The starting design was a nanobody directed against 5-hydroxyisourate hydrolase from Alphaproteobacteria.

Target sequence: MGRLTTHVLDTALGKPAAGLSLSLWREQDGAFECIRTAATNSDGRVDAPLLEGDAFRAGVYELRFEAGAYLVASGADLPDPLFLDIIPLRFGIADESGHYHVPLLLSPFGYSTYRGS

Starting nanobody: EVKLVESGGGLVQPGGSLRLSCAASGGTAQLYAMGWYRQTPGKQRDLVADILSFGKIDYGDSVKGRFTISRDNTKNTVYLQMNSLKPEDTAVYYCARLLEVDDDGEPTPEFYWGQGTQVTVSS

Co-folded model of the target and the binder:
């Protein structure tokens, strides 16, 4: 059964990024539509997969992480305007039986993502 | 099982230097990052320096220019050269690795920590 999940880690503090808001968007007819909103739990994960079951379909997607709000709330000494605010990650799902894990490694001045192997 | 062993901490005068080492053993999990964090009583643990899997190096603002992180991939070891030490650098220093783990069929990054080594900078 295919599913989409994420995991946000705060690499400046060496811990999960808890309470980080995000949204999932799906491309439809040349435009993106928000299909899910969520926030990370105390482990930096979302309590349920972002997509699963009949909702898990091939297509082009974009996760939008509200990293700036998280970073401000964490007490980091940050510039104005923020260097990182909304982080968009656009990716494709091709395998409808596939397991897609798309984590975010976040610091105030950089981030990394990858598809979990 | 992944094991991290720190060494090189101790007591040093202000302006002095120390070199920390962290050797990792066990596990074949993919490495995303490794480095050093520190914690003083009553405060959050803060990044001192790390090396991401792509080779990017990050430093905490308070140590930039004074500390240097390096690694020896053949020995799974990361080093922290600490120069121009100040009393504010007094802390427990933790070696950390960010590794891929299998969580119920889902590969995900997780932090692994050493036991910590005390660095004390005192006149």
């Amino acid at each position: 059964m295919g599913r989409l999940t994420t995991h946000v880690l705060d690499t400046a503090l060496g811990k999960p990024a808890a309470g980080l808001s995000l949204s999932l968007w799906r491309e439809q007819d040349g435009a993106f539509e928000c299909i899910r909103t969520a926030a990370t739990n105390s482990d930096g994960r979302v309590d349920a997969p972002l997509l699963e079951g009949d909702a898990f379909r091939a297509g082009v997607y974009e996760l939008r992480f509200e990293a700036g709000a998280y970073l401000v709330a964490s007490g980091a000494d940050l510039p104005d305007p923020l260097f990182l605010d909304i982080i968009p990650l656009r990716f494709g799902i091709a395998d409808e039986s596939g397991h897609y894990h798309v984590p975010l490694l976040l610091s105030p001045f950089g981030y990394s993502t990858y598809r979990g192997s | 099982e992944v094991k991290l062993v720190e060494s090189g901490g101790g007591l040093v005068q202000p302006g002095g230097s120390l070199r920390l080492s962290c050797a990792a053993s066990g596990g074949t999990a993919q490495l995303y990052a490794m480095g050093w964090y520190r914690q003083t009583p009553g405060k959050q643990r803060d990044l001192v320096a790390d090396i991401l899997s792509f080779g990017k190096i990050d430093y905490g603002d308070s140590v930039k220019g004074r500390f240097t992180i390096s690694r020896d991939n053949t020995k799974n070891t990361v080093y922290l050269q600490m120069n121009s030490l100040k009393p504010e650098d007094t802390a427990v220093y933790y070696c950390a690795r960010l590794l891929e783990v299998d969580d119920d069929g889902e590969p995900t990054p997780e932090f692994y920590w050493g036991q910590g080594t005390q660095v004390t900078v005192s006149s």

Residues are numbered sequentially along each chain, not by an antibody scheme, and belong to the nanobody unless marked as the target's. All structures and outcomes here were computed with a structural model, so they are plausible predictions that no experiment has checked.

The nanobody sat with its long CDR3 loop across the target's strands. Along this loop, E106 hydrogen-bonded to target T5 and H101, T108 to target H7 and H101, and E100 to target S117, while D103 and E110 formed salt bridges with target R45. L98 and P109 lay against target L9 and L105, and F111 covered target L9, T11, G14 and K15. The framework residues Y37, Q44, L47 and W113 met the target stretch from T11 to K15, and Y32 in CDR1 rested on target Y114.

## Round 1: F111R

The swap F111R ranked far lower than the starting design. Phenylalanine had packed against target L9, T11, G14 and K15, whereas the arginine variant could not be placed reliably. A flexible, charged side chain was probably a poor substitute for a flat, nonpolar ring, especially beside a lysine.

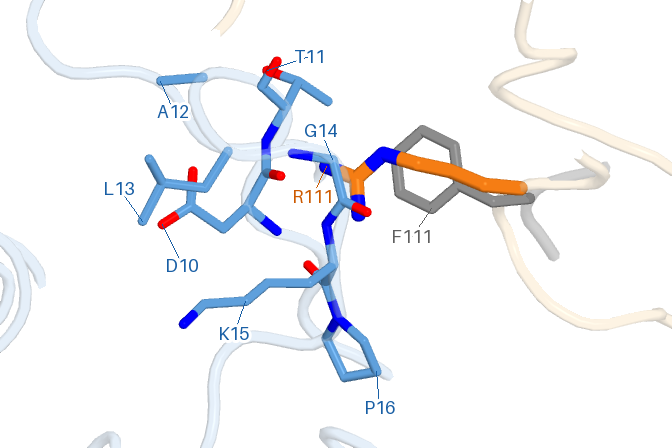
F111R laid onto the earlier pose near target D10 to P16, with the old side chain gray, the new one orange and target residues blue. The close-ups each come from a single predicted structure, whose polar contacts are dashed; a bond that most other predictions lack is treated as absent in the text.

## Round 2: P107G

P107G left the ranking about where it was and was not kept. Proline had rested on target S117, while glycine only grazed target H101 and S117. Neither proline's rigidity nor its packing appeared essential at this CDR3 position.

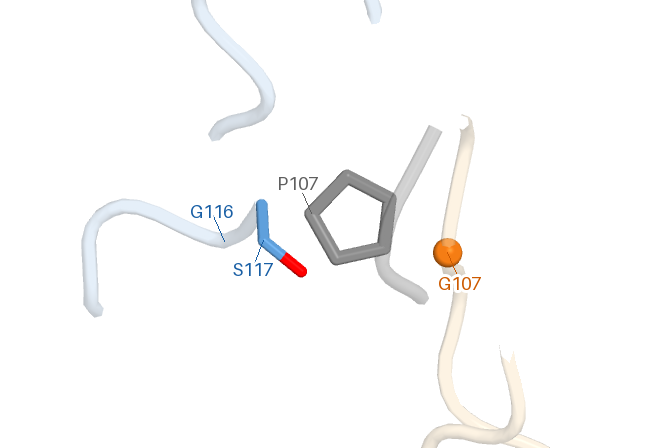
P107G beside target G116 and S117.

## Round 3: F111I

With F111I, the modelled interaction became much weaker. No dependable pose emerged, although isoleucine preserved the nonpolar character of the position. This suggested that the surface around target L9 and G14 needed the reach or flat shape of phenylalanine as well.

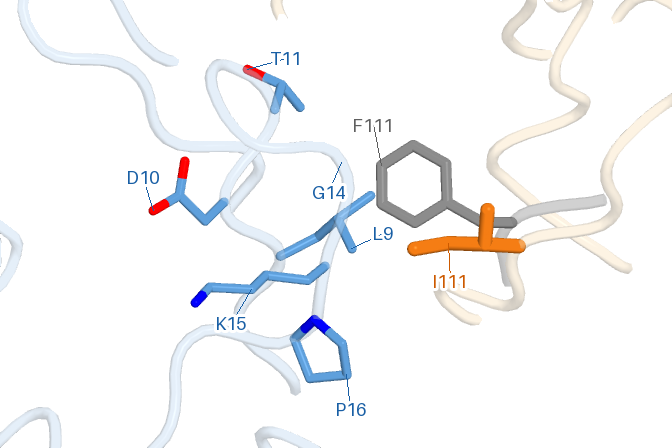
F111I among target L9, T11, G14 and K15.

## Round 4: E106I/F111R

The pair E106I/F111R ranked far below the start. Isoleucine removed the carboxylate that had bonded to target T5 and H101, and the variant's placement was uncertain. Because F111R alone had been enough for a large drop, the result said little about position 106.

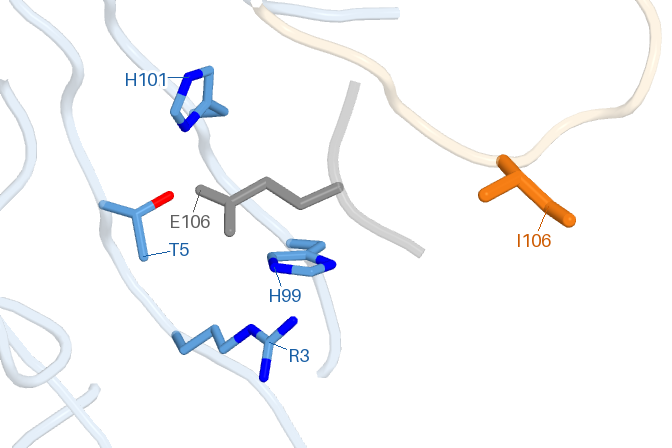
E106I laid onto the earlier pose, near target R3, T5, H99 and H101.

## Round 5: E100N/E106N

Together, E100N/E106N greatly weakened the modelled interaction. The glutamates had reached target S117 from position 100 and target T5 and H101 from position 106. Shorter, neutral asparagines may have failed to sustain that bonding, but there was no trustworthy pose to inspect, and the effects of the swaps could not be separated.

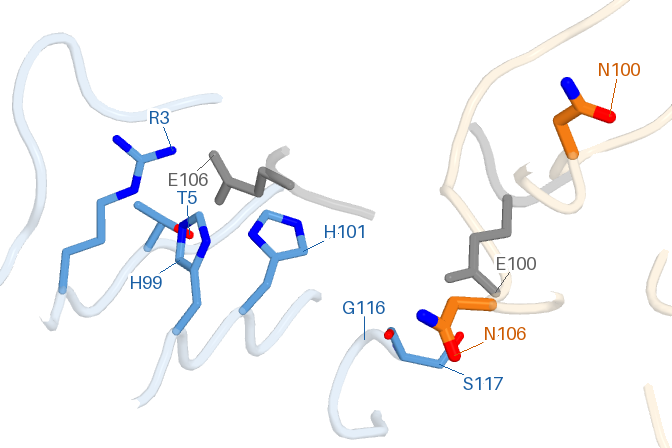
E100N/E106N laid onto the earlier pose, with target T5, H99, H101, G116 and S117.

## Round 6: T108N

T108N ranked lower than the start. Threonine had hydrogen-bonded to target H7 and H101 while lying against the latter. The new contacts were too uncertain to read, but the result implied that being polar was not enough to suit these histidines.

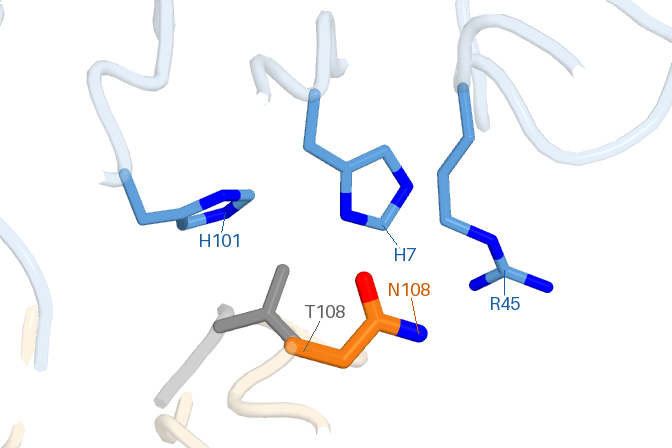
T108N near target H7, R45 and H101.

## Round 7: A29G

A29G ranked higher and became the best design so far. Neither alanine nor glycine at this CDR1 position touched the target consistently, so contacts did not explain the gain. Glycine's greater backbone freedom may have helped the loop settle. Later variants carried G29.

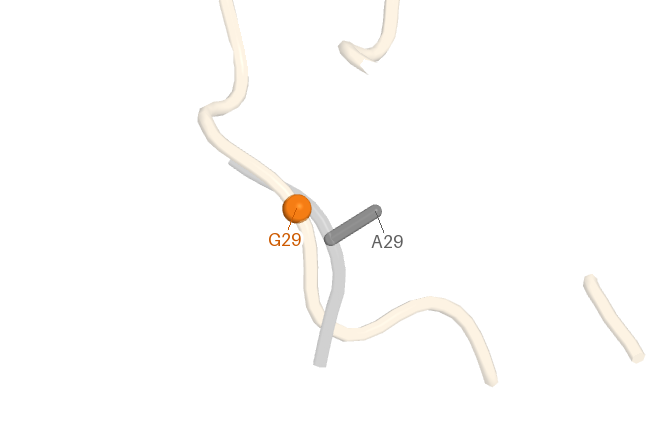
A29G, with no target residue close enough to be drawn.

## Round 8: D58N/P107F

Adding D58N/P107F strengthened the modelled interaction, and both swaps were carried forward. Position 58, in CDR2, lost a negative charge but had no lasting target contact before or after. F107 lay against target S117, as proline had, and neighbouring E106 gained a hydrogen bond to target H99. The larger ring, a freer backbone or the altered charge could have helped, but neither swap was tested alone.

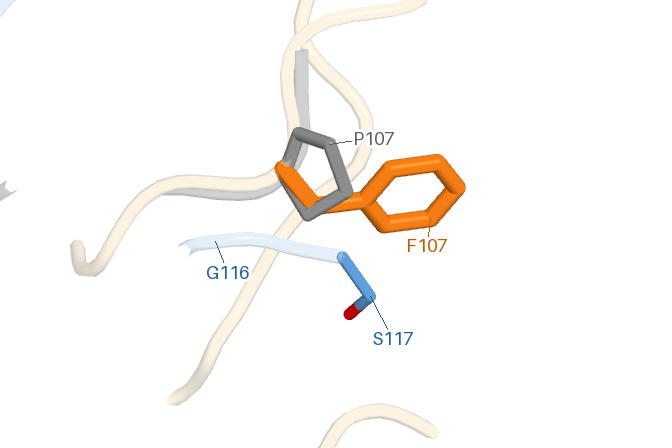
P107F beside target G116 and S117.

## Round 9: E110A

E110A ranked about level with the best design so far and was not adopted. The salt bridge to target R45 disappeared, and alanine merely brushed target L9. That bridge seemed dispensable, perhaps because D103 and, by this stage, E106 also paired with the same arginine.

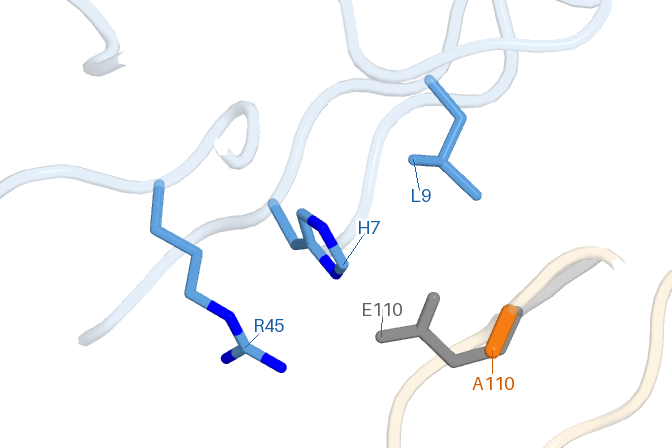
E110A near target H7, L9 and R45.

## Round 10: D103E/F107P

The combination D103E/F107P ranked lower. Glutamate kept the charge at position 103, yet the longer side chain lost the salt bridge to target R45. The restored proline lay against target G116 and S117 and made a backbone hydrogen bond to target H101. Meanwhile, E106 lost its bonds to target T5 and R45, and Y32 shifted from target Y114 to S112. Either swap could have caused the decline.

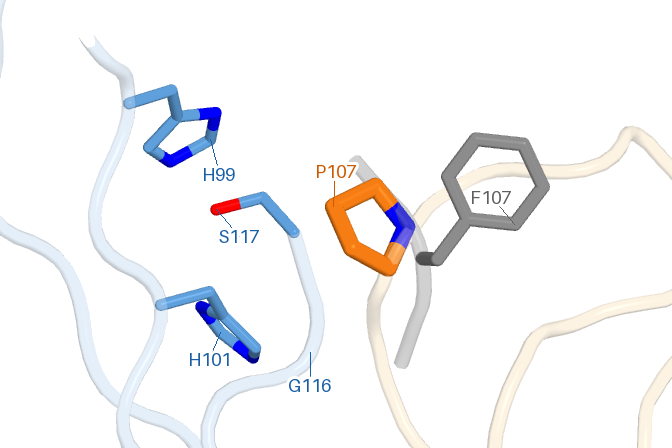
F107P with target H99, H101, G116 and S117.

## Round 11: E106I

On its own, E106I left the modelled interaction essentially unchanged, and glutamate was retained. Isoleucine gave up the hydrogen bonds to target T5, H99 and H101 and the salt bridge to target R45, but still packed against the histidines. F107 gained a backbone hydrogen bond with target G116. Packing, perhaps aided by that adjustment, seemed sufficient here, which pointed to F111R as the main problem in round 4.

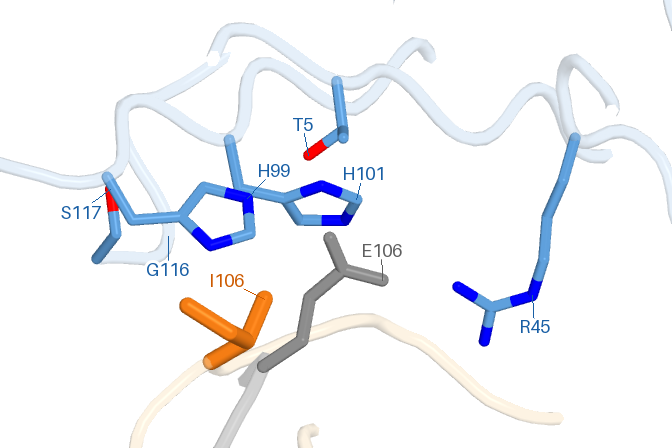
E106I among target T5, R45, H99 and H101.

## Round 12: E106T/F111Y

With E106T/F111Y, the modelled interaction got weaker. T106 still lay against target H99 and H101 but hydrogen-bonded only to the former. Y111 stayed on target L9, G14 and K15 while losing target T11, and L98 came away from target L105. Since position 106 had tolerated isoleucine, tyrosine's added hydroxyl was a reasonable suspect, although the paired swaps left this unproven.

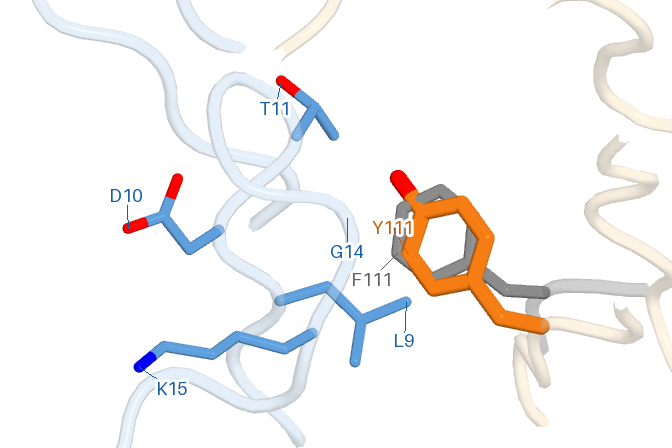
F111Y among target L9, D10, T11, G14 and K15.

## Round 13: T108W

T108W ranked below the best design so far. Tryptophan spread over target H7, R45 and H101 but made none of threonine's hydrogen bonds. E106 also lost its bonds to target T5, R45 and H101, pairing with target R3 instead. The added bulk apparently did not repay the polar contacts it disturbed.

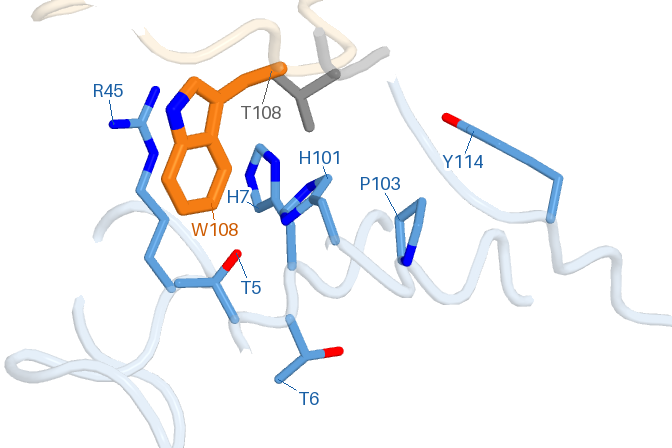
T108W near target T5, H7, R45, H101 and P103.

## Round 14: T108N

T108N, now tried in the design carrying G29, N58 and F107, ranked far lower. Asparagine hydrogen-bonded to target H7, H101 and also R45, so its own contacts did not account for the drop. Elsewhere, E106 lost its bond to target H99 and P109 left target Y114. Threonine's compact, branched shape may have supported the loop in a way that asparagine could not.

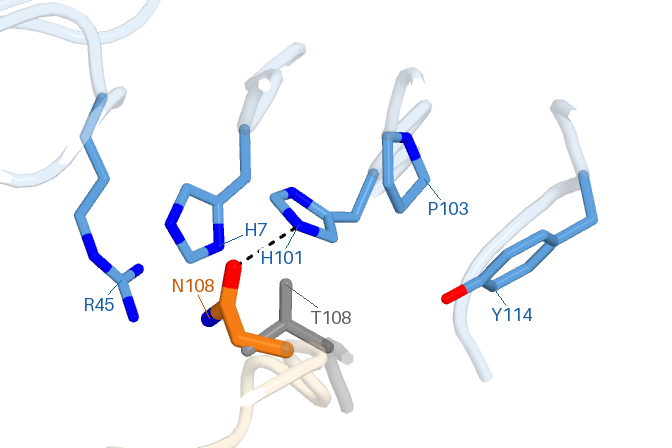
T108N with target H7, R45, H101, P103 and Y114.

## Round 15: E100H

The modelled interaction weakened sharply with E100H. Glutamate had hydrogen-bonded to target S117, whereas histidine found no stable partner. Despite some new packing by CDR3, Y32 lost contact with target Y114, Y37 with target L13, and Q44 no longer bonded to target K15. Glutamate's reach and charge may therefore have helped seat the whole nanobody.

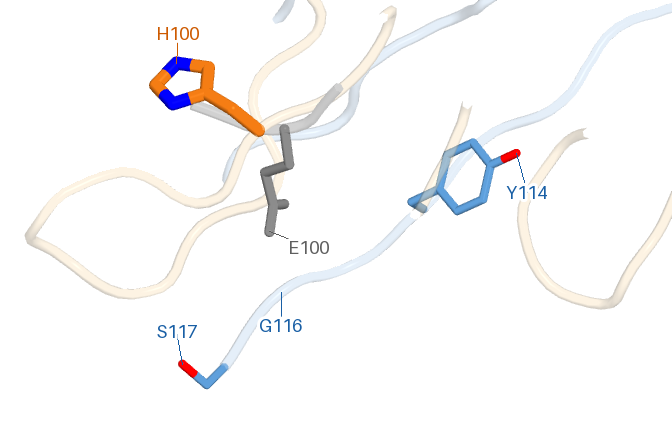
E100H near target Y114, G116 and S117.

## Round 16: L52F

L52F made no appreciable difference to the ranking and was set aside. Leucine at this CDR2 position had no persistent target contact, and the larger phenylalanine only skimmed target T11, L105 and S112. Such glancing contact was presumably too light to matter.

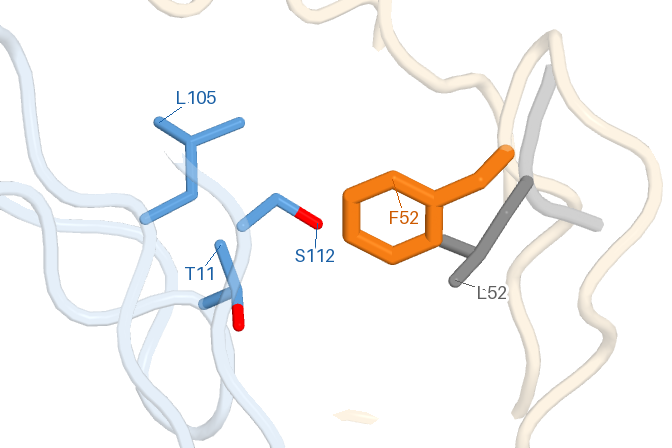
L52F near target T11, L105 and S112.

## Round 17: D103G

D103G lowered the ranking. Glycine scarcely reached target R45 and could not replace aspartate's salt bridge. The nanobody's own R45 gained a hydrogen bond to the backbone of target G14, but this evidently did not compensate. Set beside E110A, the result suggested that salt bridges to the same arginine could differ in value, with that of D103 mattering more.

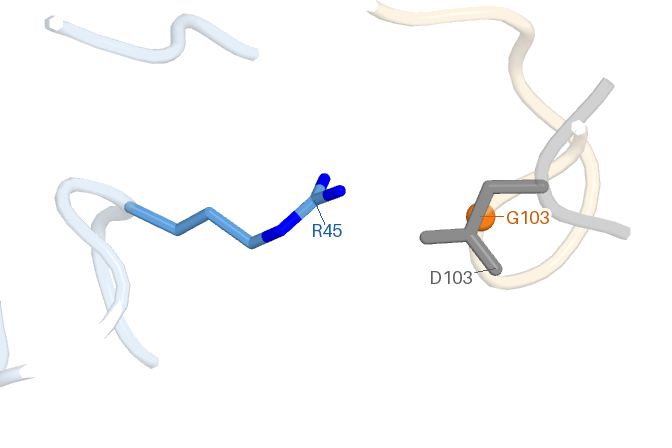
D103G beside target R45.

## Round 18: T108V

T108V made the modelled interaction far weaker. Valine closely matches threonine in shape but has a methyl group in place of the hydroxyl, and it sat against target H7, R45 and H101 without hydrogen bonding. E106 also lost its salt bridge to target R45. Taken with the asparagine and tryptophan variants, this suggested that the site needed a hydroxyl and a small, branched shape together.

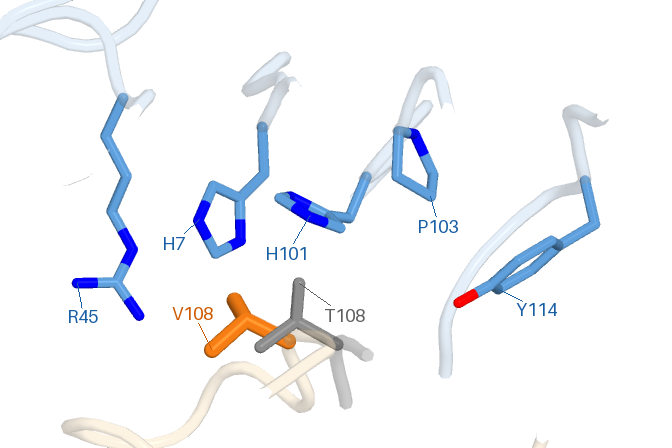
T108V with target H7, R45, H101, P103 and Y114.

## Round 19: Y32M

Y32M ranked higher and was kept. Methionine packed against target Y114, as tyrosine had, but E100 now also lay against that ring and hydrogen-bonded to the residue. F107 exchanged its packing on target S117 for a backbone hydrogen bond with target G116. On the other side of the balance, E106 lost its hydrogen bond to target H101 and P109 left target Y114. The slimmer, flexible methionine may have allowed CDR3 to fit better around the end of the target chain.

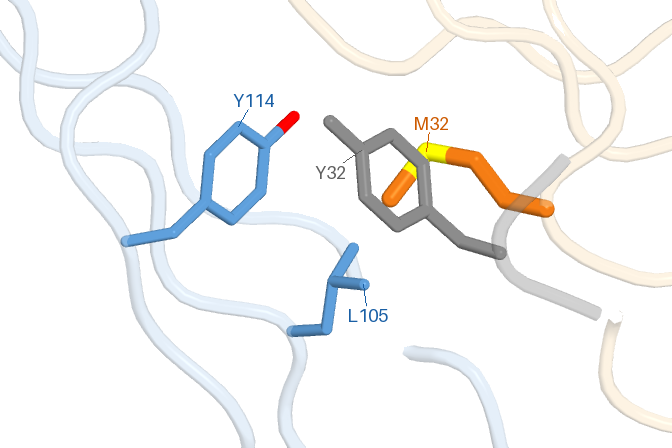
Y32M near target L105 and Y114.

## The final design and what the target favored

The best design overall carried A29G/Y32M/D58N/P107F. It ranked far higher than the start, and its interface was predicted with confidence.

Final nanobody: EVKLVESGGGLVQPGGSLRLSCAASGGTGQLMAMGWYRQTPGKQRDLVADILSFGKINYGDSVKGRFTISRDNTKNTVYLQMNSLKPEDTAVYYCARLLEVDDDGEFTPEFYWGQGTQVTVSS

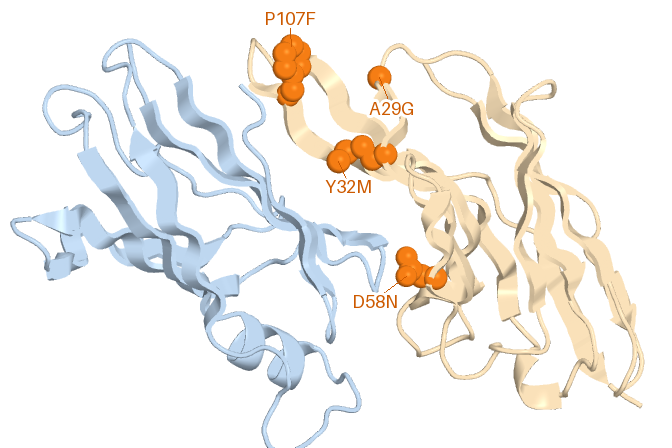
The final complex, with the target pale blue, the nanobody pale orange and the side chains that differ from the start as orange spheres.

The predictions favored an interface carried by CDR3, with phenylalanine at 111 over target L9, T11, G14 and K15, and threonine at 108 bonding to target H7 and H101. They also favored glutamate at 100 near target Y114 and S117, and a short acidic side chain at 103 facing target R45. Nonpolar packing by L98 and P109 and the framework contacts along target T11 to K15 remained in the final design, although those positions were never varied.

Around this core, the higher rankings went with glycine at 29, methionine at 32, and N58 and F107 as a pair. There was some latitude elsewhere, since isoleucine at 106, glycine at 107, alanine at 110 and phenylalanine at 52 each changed little when tried. The predictions argued against a charged or branched aliphatic residue at 111, histidine at 100, loss of the salt bridge at 103, and any replacement at 108 that offered only threonine's shape, only its hydrogen bonding, or simply more bulk.